# Reading an antibody interface on 7,8-dihydroneopterin aldolase

The surface that this antibody Fv covered on 7,8-dihydroneopterin aldolase was mostly helical, mixing charged side chains with isoleucines, and extended onto an adjoining loop. All structures and effects on binding described here were predicted by computation, and none was measured.

Target sequence: MAKIKLDGMSFYAHHGYYTHERTRGNNYMVDVTVETNIDGAALDDDLHQTINYEIIYRICSDIMEEPCKLIETVAFRIAHEIKKTFPKLKNIVVVLHKIKPELGGPVQSAQIIYKLK

Starting Fv: VH: EVQLVESGGGLVQPGGSLRLSCAASGFDLDESGMVWVRQAPGKGLEWVAFIRTNSDKKYYADTMKGRFTISRDNSKNTLYLQMNSLRAEDTAVYYCTRRDPVSPIFDVWGQGTLVTVSS VL: DIQMTQSPSSLSASVGDRVTITCSASSSIVLTYWYQQKPGKSPKPWIYRVSFLASGVPSRFSGSGSGTDFTLTISSLQPEDFATYYCQHSHHGTMTFGQGTKVEIK

Predicted starting complex, target first:
């Protein structure tokens, strides 16, 4: 079993509970970690036996383009759509970062971490 | 049961206006992307307009831009297409359809409503 | 705007035949979606994300492709498969259909 990570996927998106947040938008970053068996692909140097990173990125991109009221909903949808698309993946972890959130002081990010076994 | 039902089609003269309605049941309209697609008699599918989930962001095919307006009324769970400056080439069956916000395929379609633009 | 061109525009085939429909984009794209439409009916979702079958779609259907060229294949054509098939692409809120491929009984 190996961990595979897509790290630092950047999006400008319009999530937020309040309407003005969904109008204005914000910068977000998404990290995805999954566990999978890579022994066959590594032994044979075979791309057909490994995960398609481009599809995972596109799942994230499609979901980030549709405004949600809660960022928890976004992380949940990403994890579950990845699992639906690749049912053999294990221990899917999605980290959604809201970059420089307006909290009354300087904060680099607020994060939601969603784990799906 | 999830359903979309279009209404408001009919005969209209060139240069006229018409408003189409699409009543949604079994889901909340604002929680999905909503799309208008048309099909001229004997022709293929043509995208008309799109309104995003939880948003007033709207997109139009180039040939409809400035003439057609997509909107929704969440209190009535109803999608609208306002069509102005109608032309003969706008004659088609108009479908409303739901774009899934997670797997962005058009998964629910109405039965369509016919718009005929003719003198 | 990305244009989607399907080939052939129509075909005639017999029950049991292997059928391949192509969809070519005017520039490189990542994902395509396919719809089936029977005469007088609304379209149905058929294949999403290039290769994943929609609910209820028989396993004789498959999708593949990358870059500009995508295919829908029916391994053994059945009577219920005679319909028009459309490919579709979305890019940042804009949407484009192919012109359709009509599959007819020979």

Numbering runs sequentially along each chain, without an antibody numbering scheme. Antibody residues are marked heavy-chain or light-chain, and all others belong to the target.

At the start, heavy-chain CDR-H2 and CDR-H3 converged on E66 in the target's loop, while the light chain lay across helical residues including R58, I59 and D62. Each variant was built on and compared with the baseline, the best design up to that point.

## The helical face and its margins

Heavy-chain P101R with light-chain S51W ranked lower than the starting design. The proline had rested against E66, whereas the arginine lay against R77, bringing positive charges together. Heavy-chain R52 also lost its hydrogen bond to the E65 backbone. The tryptophan reached I55, where the serine had made no lasting contact. Repulsion was a plausible cause, although the edits were not separated.

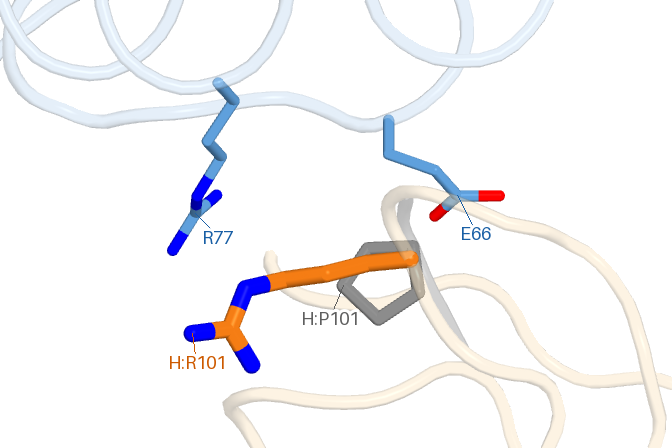
Heavy-chain P101R is shown with E66 and R77, with the old side chain in gray, the new one in orange and target residues in blue. Throughout, dashed lines are the polar contacts of just the one model drawn; the discussion ignores those that don't recur across predictions.

Heavy-chain T53W with light-chain R49N ranked far lower. The threonine had hydrogen-bonded to E66, and the arginine had touched I59 and formed salt bridges with D62 and E81. The variant could not be placed reliably on the target, so its contacts were unknown. Crowding near E66 or the loss of charge pairing may have been responsible.

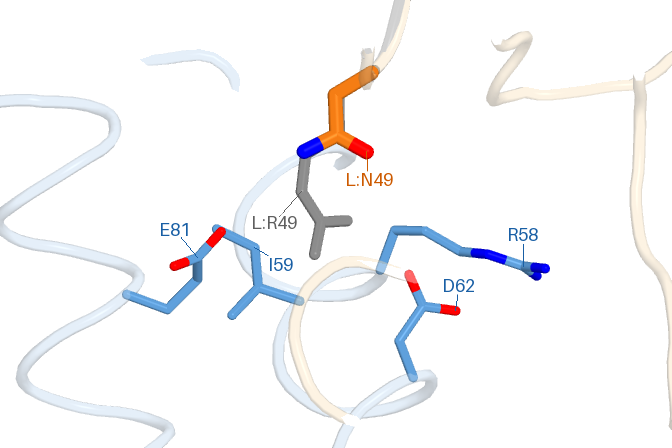
Light-chain R49N is overlaid on the earlier design's pose beside R58, I59, D62 and E81.

Heavy-chain S55I and light-chain H92K together ranked about level with the baseline and were not kept. The isoleucine settled against H14 and P67, where the serine had only grazed P67. The lysine, however, gave up the histidine's hydrogen bond to E65. A gain and a loss may have cancelled, or neither may have mattered much.

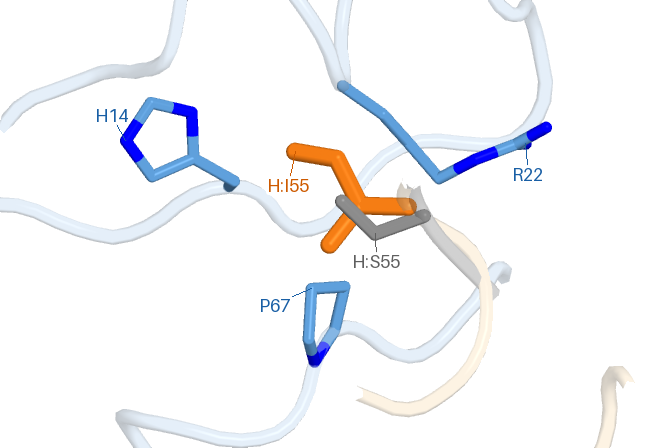
Heavy-chain S55I is shown near H14, R22 and P67.

Light-chain L31F ranked higher and became the baseline. The leucine had leaned on R58 alone, but the phenylalanine spanned I55, R58 and I59, and neighboring light-chain V30 gained contact with R58. Isoleucines and the hydrocarbon stem of an arginine offer a nonpolar patch, which the broader ring probably covered more fully. As a lone edit, it could be credited with the gain.

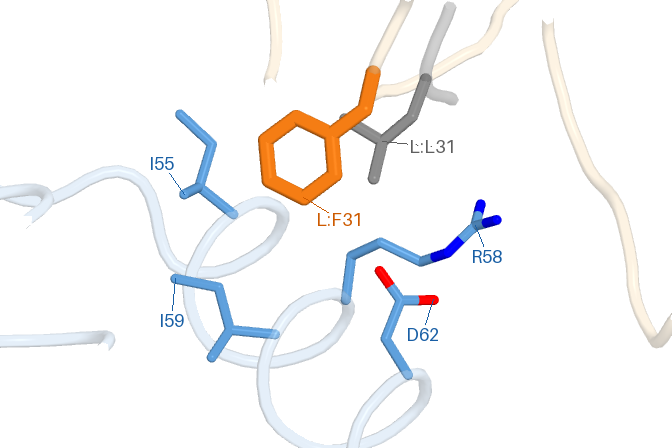
Light-chain L31F appears with I55, R58, I59 and D62.

Combining heavy-chain K57E and S103T left the ranking essentially unchanged, and the baseline stood. Neither lysine nor glutamate at heavy-chain position 57 engaged the target consistently. The threonine only brushed E81, to which the serine had hydrogen-bonded, suggesting that this bond was dispensable.

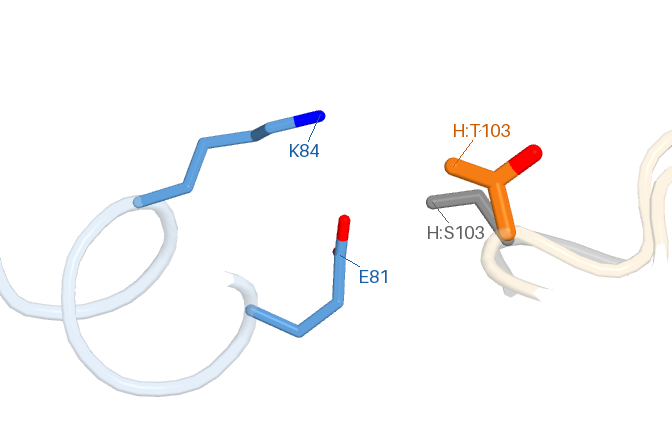
Heavy-chain S103T is drawn beside E81 and K84.

On its own, heavy-chain P101E ranked far lower. The glutamate kept the proline's contact with E66 and added R77, but formed no salt bridge, and heavy-chain T53 lost its hydrogen bonds to E66. Placing one acid beside another probably disturbed that network. When choosing a charge, every charged neighbor has to be considered.

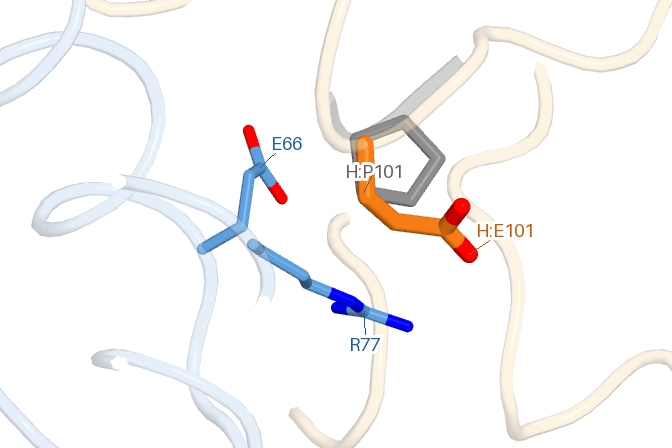
Heavy-chain P101E is shown with E66 and R77.

Heavy-chain S103D ranked lower. The serine's hydrogen bond to E81 gave way to a close approach between negative charges. Since threonine had lost the same bond without an evident penalty, repulsion was the likelier explanation.

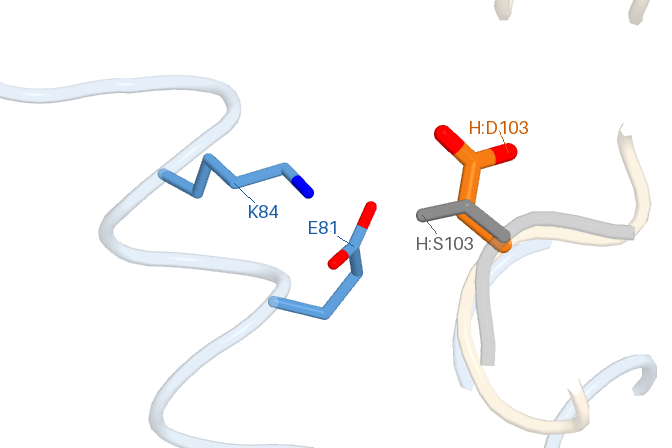
Heavy-chain S103D appears alongside E81 and K84.

## The loop from E66 to K69

The variant carrying heavy-chain T53A and N54L ranked higher, and both edits were carried forward. Alanine gave up the threonine's side-chain hydrogen bond to E66, but kept the backbone bond and sat against that residue. The asparagine had contacted P67 and bonded to its backbone. Leucine instead spread across R22, P67, C68 and K69, with its own backbone bonding to R22.

Nearby, heavy-chain E31 gained a salt bridge with K69, heavy-chain G33 a backbone hydrogen bond to E66, and heavy-chain R52 packing against E65. A closer fit around the loop seemed to outweigh the lost bonds, though neither edit could be credited alone.

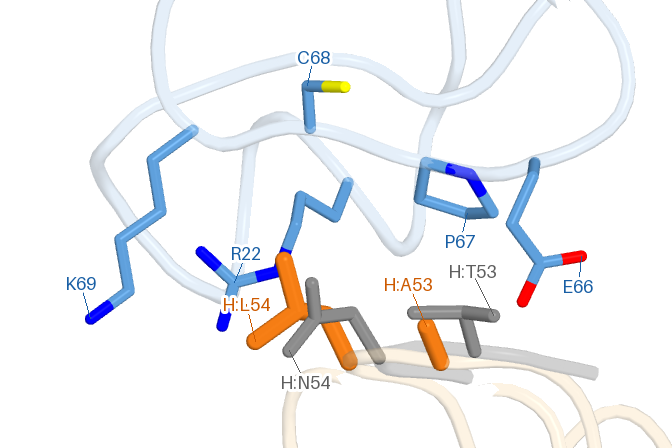
Heavy-chain N54L and T53A are shown with R22, E66, P67, C68 and K69.

Heavy-chain R99Y with light-chain Y33R ranked far below this new baseline. The heavy-chain tyrosine scarcely reached E66, with which the arginine had formed a salt bridge. The light-chain edit exchanged a glancing contact with D62 for no stable contact. Although light-chain R49 gained packing against E81, heavy-chain P101, S103 and P104 lost their interactions with R77, E81 and D62, respectively. The salt bridge may have helped to seat all of CDR-H3, but the light-chain edit could also have contributed.

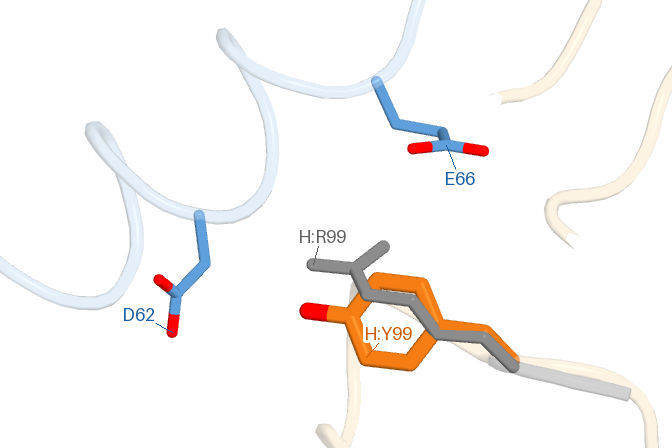
Heavy-chain R99Y is drawn with D62 and E66.

## Around R77, E81 and K84

Heavy-chain V102S with light-chain F52L ranked higher, and the pair joined the baseline. The valine had touched I63, R77 and E81, of which serine retained only E81. The leucine met K84, whereas the phenylalanine had met T85. Heavy-chain P101 lost contact with E66, and light-chain Y48 lost its hydrogen bond and packing with K84. These changes, mostly losses, did not explain the improvement.

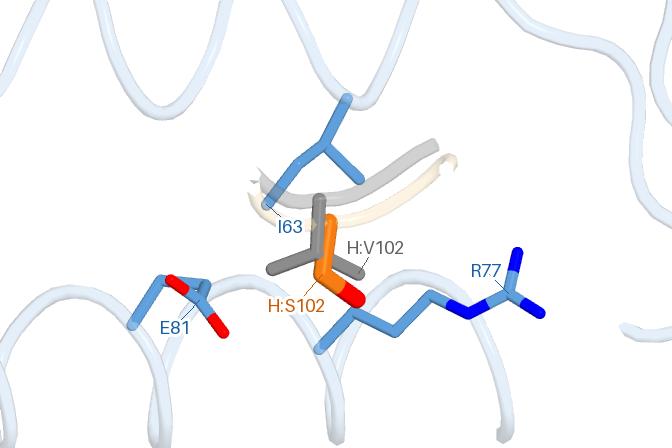
Heavy-chain V102S appears with I63, R77 and E81.

With heavy-chain P101N, the ranking hardly moved, so the proline stayed. Asparagine lay against R77 just as proline now did, suggesting that the rigid ring was not essential here.

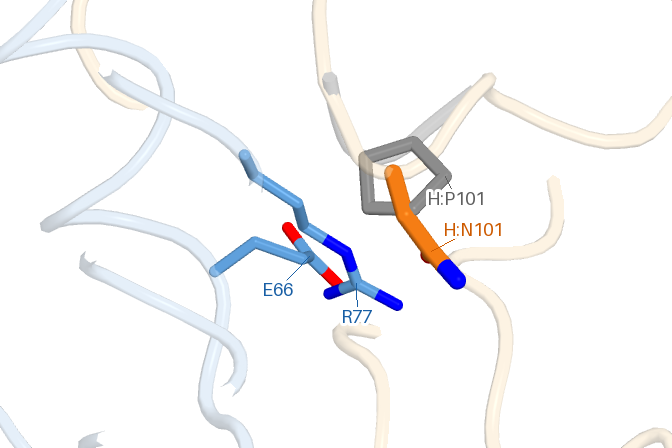
Heavy-chain P101N is shown beside E66 and R77.

## The acidic pair E65 and E66 and its surroundings

Heavy-chain R52K and A53K together ranked lower. The first lysine preserved the hydrogen bond to the E65 backbone, but lost the arginine's packing and its salt bridges with E65 and E66. The second touched E66 and P67 and bonded to the P67 backbone, but lacked the alanine's backbone bond to E66 and brought positive charge near R77. Heavy-chain R99 also lost its salt bridge. Lysine may have been a poor substitute for arginine's broad, branched head, and repulsion may have added to the cost.

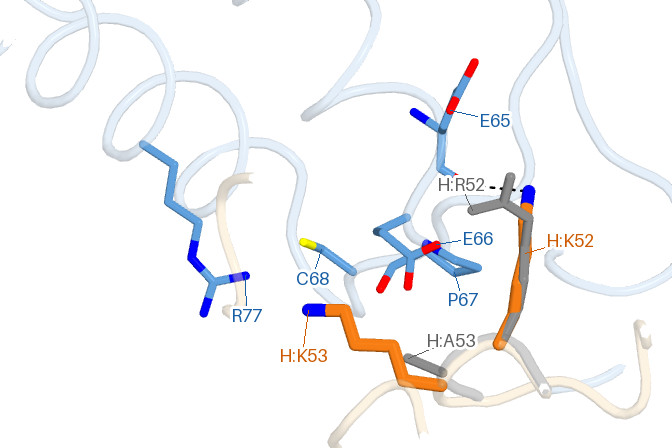
Heavy-chain A53K and R52K are drawn with E65, E66, P67, C68 and R77.

Heavy-chain P101Q ranked on a par with the baseline and was not adopted. Glutamine added a hydrogen bond to the existing R77 contact, and heavy-chain S102 reached I63. Meanwhile, heavy-chain R99 traded its E66 salt bridge for packing there and a bond to the D62 backbone. Taken together, the variants at heavy-chain position 101 suggested that a site between E66 and R77 tolerated neutral side chains better than either charge.

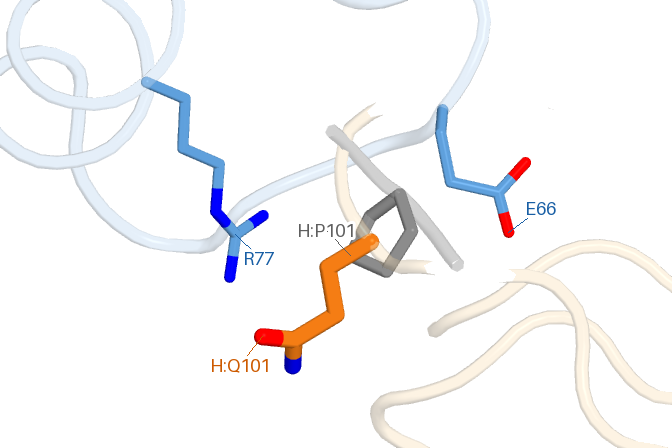
Heavy-chain P101Q appears with E66 and R77.

Pairing heavy-chain G33R with heavy-chain F50M lowered the ranking. Both original residues had only skimmed E66. The methionine made no lasting contact, while the new arginine formed salt bridges with E65 and E66. Heavy-chain R52, however, lost its E65 salt bridge and its packing against E65 and P67. Despite gains elsewhere, including a hydrogen bond from light-chain H91 to R58, the added arginine may have competed for acids that already had partners.

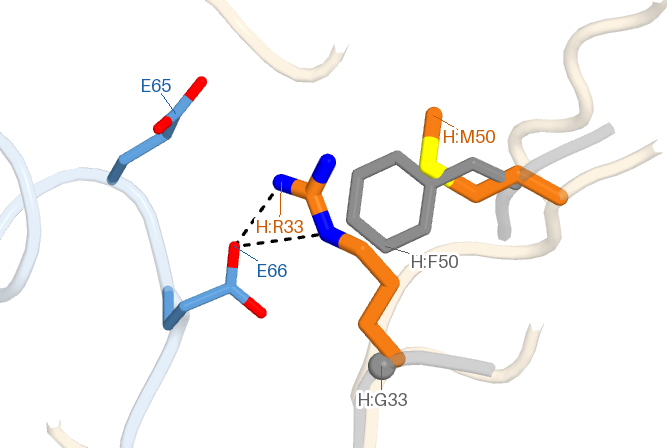
Heavy-chain G33R and F50M are shown with E65 and E66.

Heavy-chain F50R with light-chain V30Q ranked far lower. Once more, an arginine replaced a marginal contact with salt bridges to E65 and E66. Heavy-chain R99 gained a bridge to E65, but heavy-chain R52 lost its bridges to both acids. The glutamine kept only E54 from the valine's contacts with E54, I55 and R58. Competition among arginines, poorer coverage of the helix, or both could account for the drop.

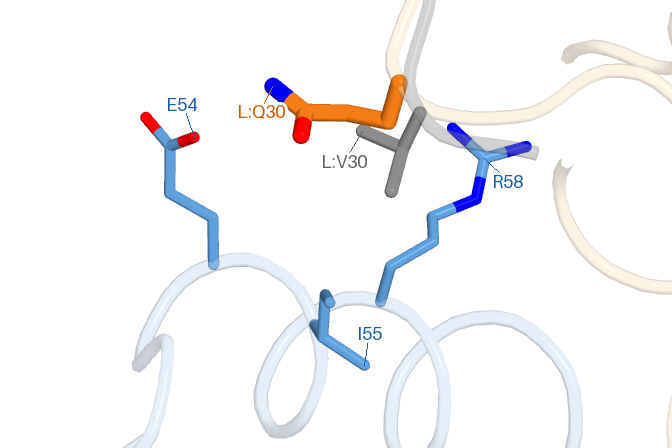
Light-chain V30Q is drawn beside E54, I55 and R58.

Heavy-chain L54V with light-chain L52H ranked far beneath the baseline. The shorter valine still touched R22 and P67, but lost C68, K69 and the backbone bond to R22. The histidine contacted T85 instead of K84. The K69 salt bridge passed from heavy-chain E31 to heavy-chain D30, and light-chain V30 lost I55. Reduced reach across the loop was a plausible cost, though it could not be separated from the histidine's effect.

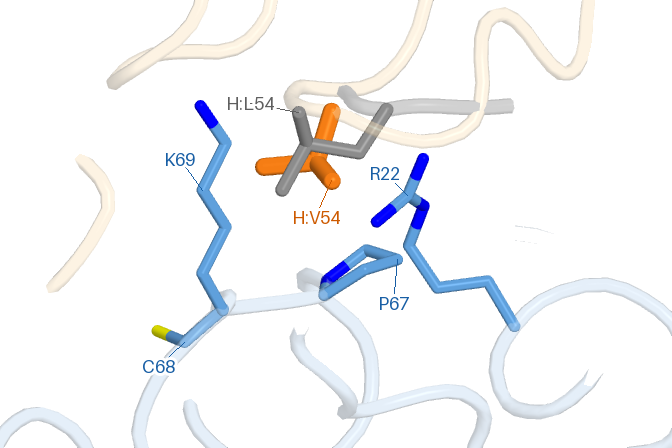
Heavy-chain L54V appears with R22, P67, C68 and K69.

## The interface as a whole

The best design carried heavy-chain T53A, N54L and V102S with light-chain L31F and F52L. It ranked far higher than the starting design, and its interface was predicted with confidence.

Final Fv: VH: EVQLVESGGGLVQPGGSLRLSCAASGFDLDESGMVWVRQAPGKGLEWVAFIRALSDKKYYADTMKGRFTISRDNSKNTLYLQMNSLRAEDTAVYYCTRRDPSSPIFDVWGQGTLVTVSS VL: DIQMTQSPSSLSASVGDRVTITCSASSSIVFTYWYQQKPGKSPKPWIYRVSLLASGVPSRFSGSGSGTDFTLTISSLQPEDFATYYCQHSHHGTMTFGQGTKVEIK

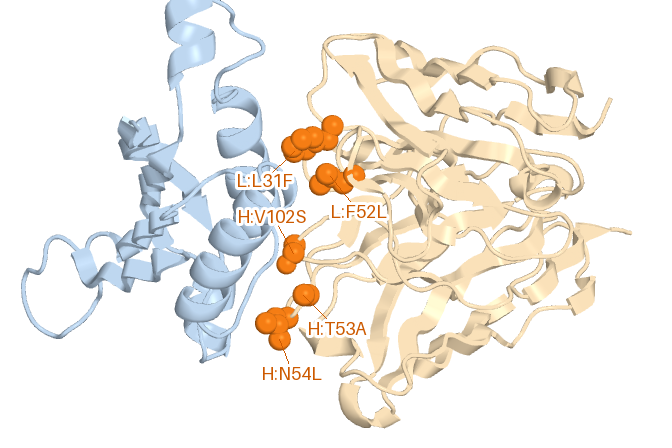
The whole final complex is shown with the target in pale blue, the antibody in pale orange and the side chains that differ from the start as orange spheres.

The predictions favored a charged center flanked by nonpolar contacts. At the center, heavy-chain R52 paired with E65 and E66, and heavy-chain R99 with E66, while light-chain R49 met E81 on the helical face. Every variant that replaced one of these arginines ranked lower, although each also carried a second edit.

On one flank, the clearest preference was for an aromatic ring at light-chain position 31, over I55, R58 and I59, supported by light-chain V30. On the other, the predictions favored a small residue at heavy-chain position 53 together with a leucine at 54, long enough to reach C68 and K69. Heavy-chain S102 and light-chain L52 were favored as a pair, for reasons that remained unclear.

The predictions argued against either charge at heavy-chain position 101 and against an acid facing E81 at heavy-chain position 103. More tentatively, because the evidence came from paired edits, they disfavored large side chains at heavy-chain position 53 and extra arginines that drew E65 or E66 away from heavy-chain R52.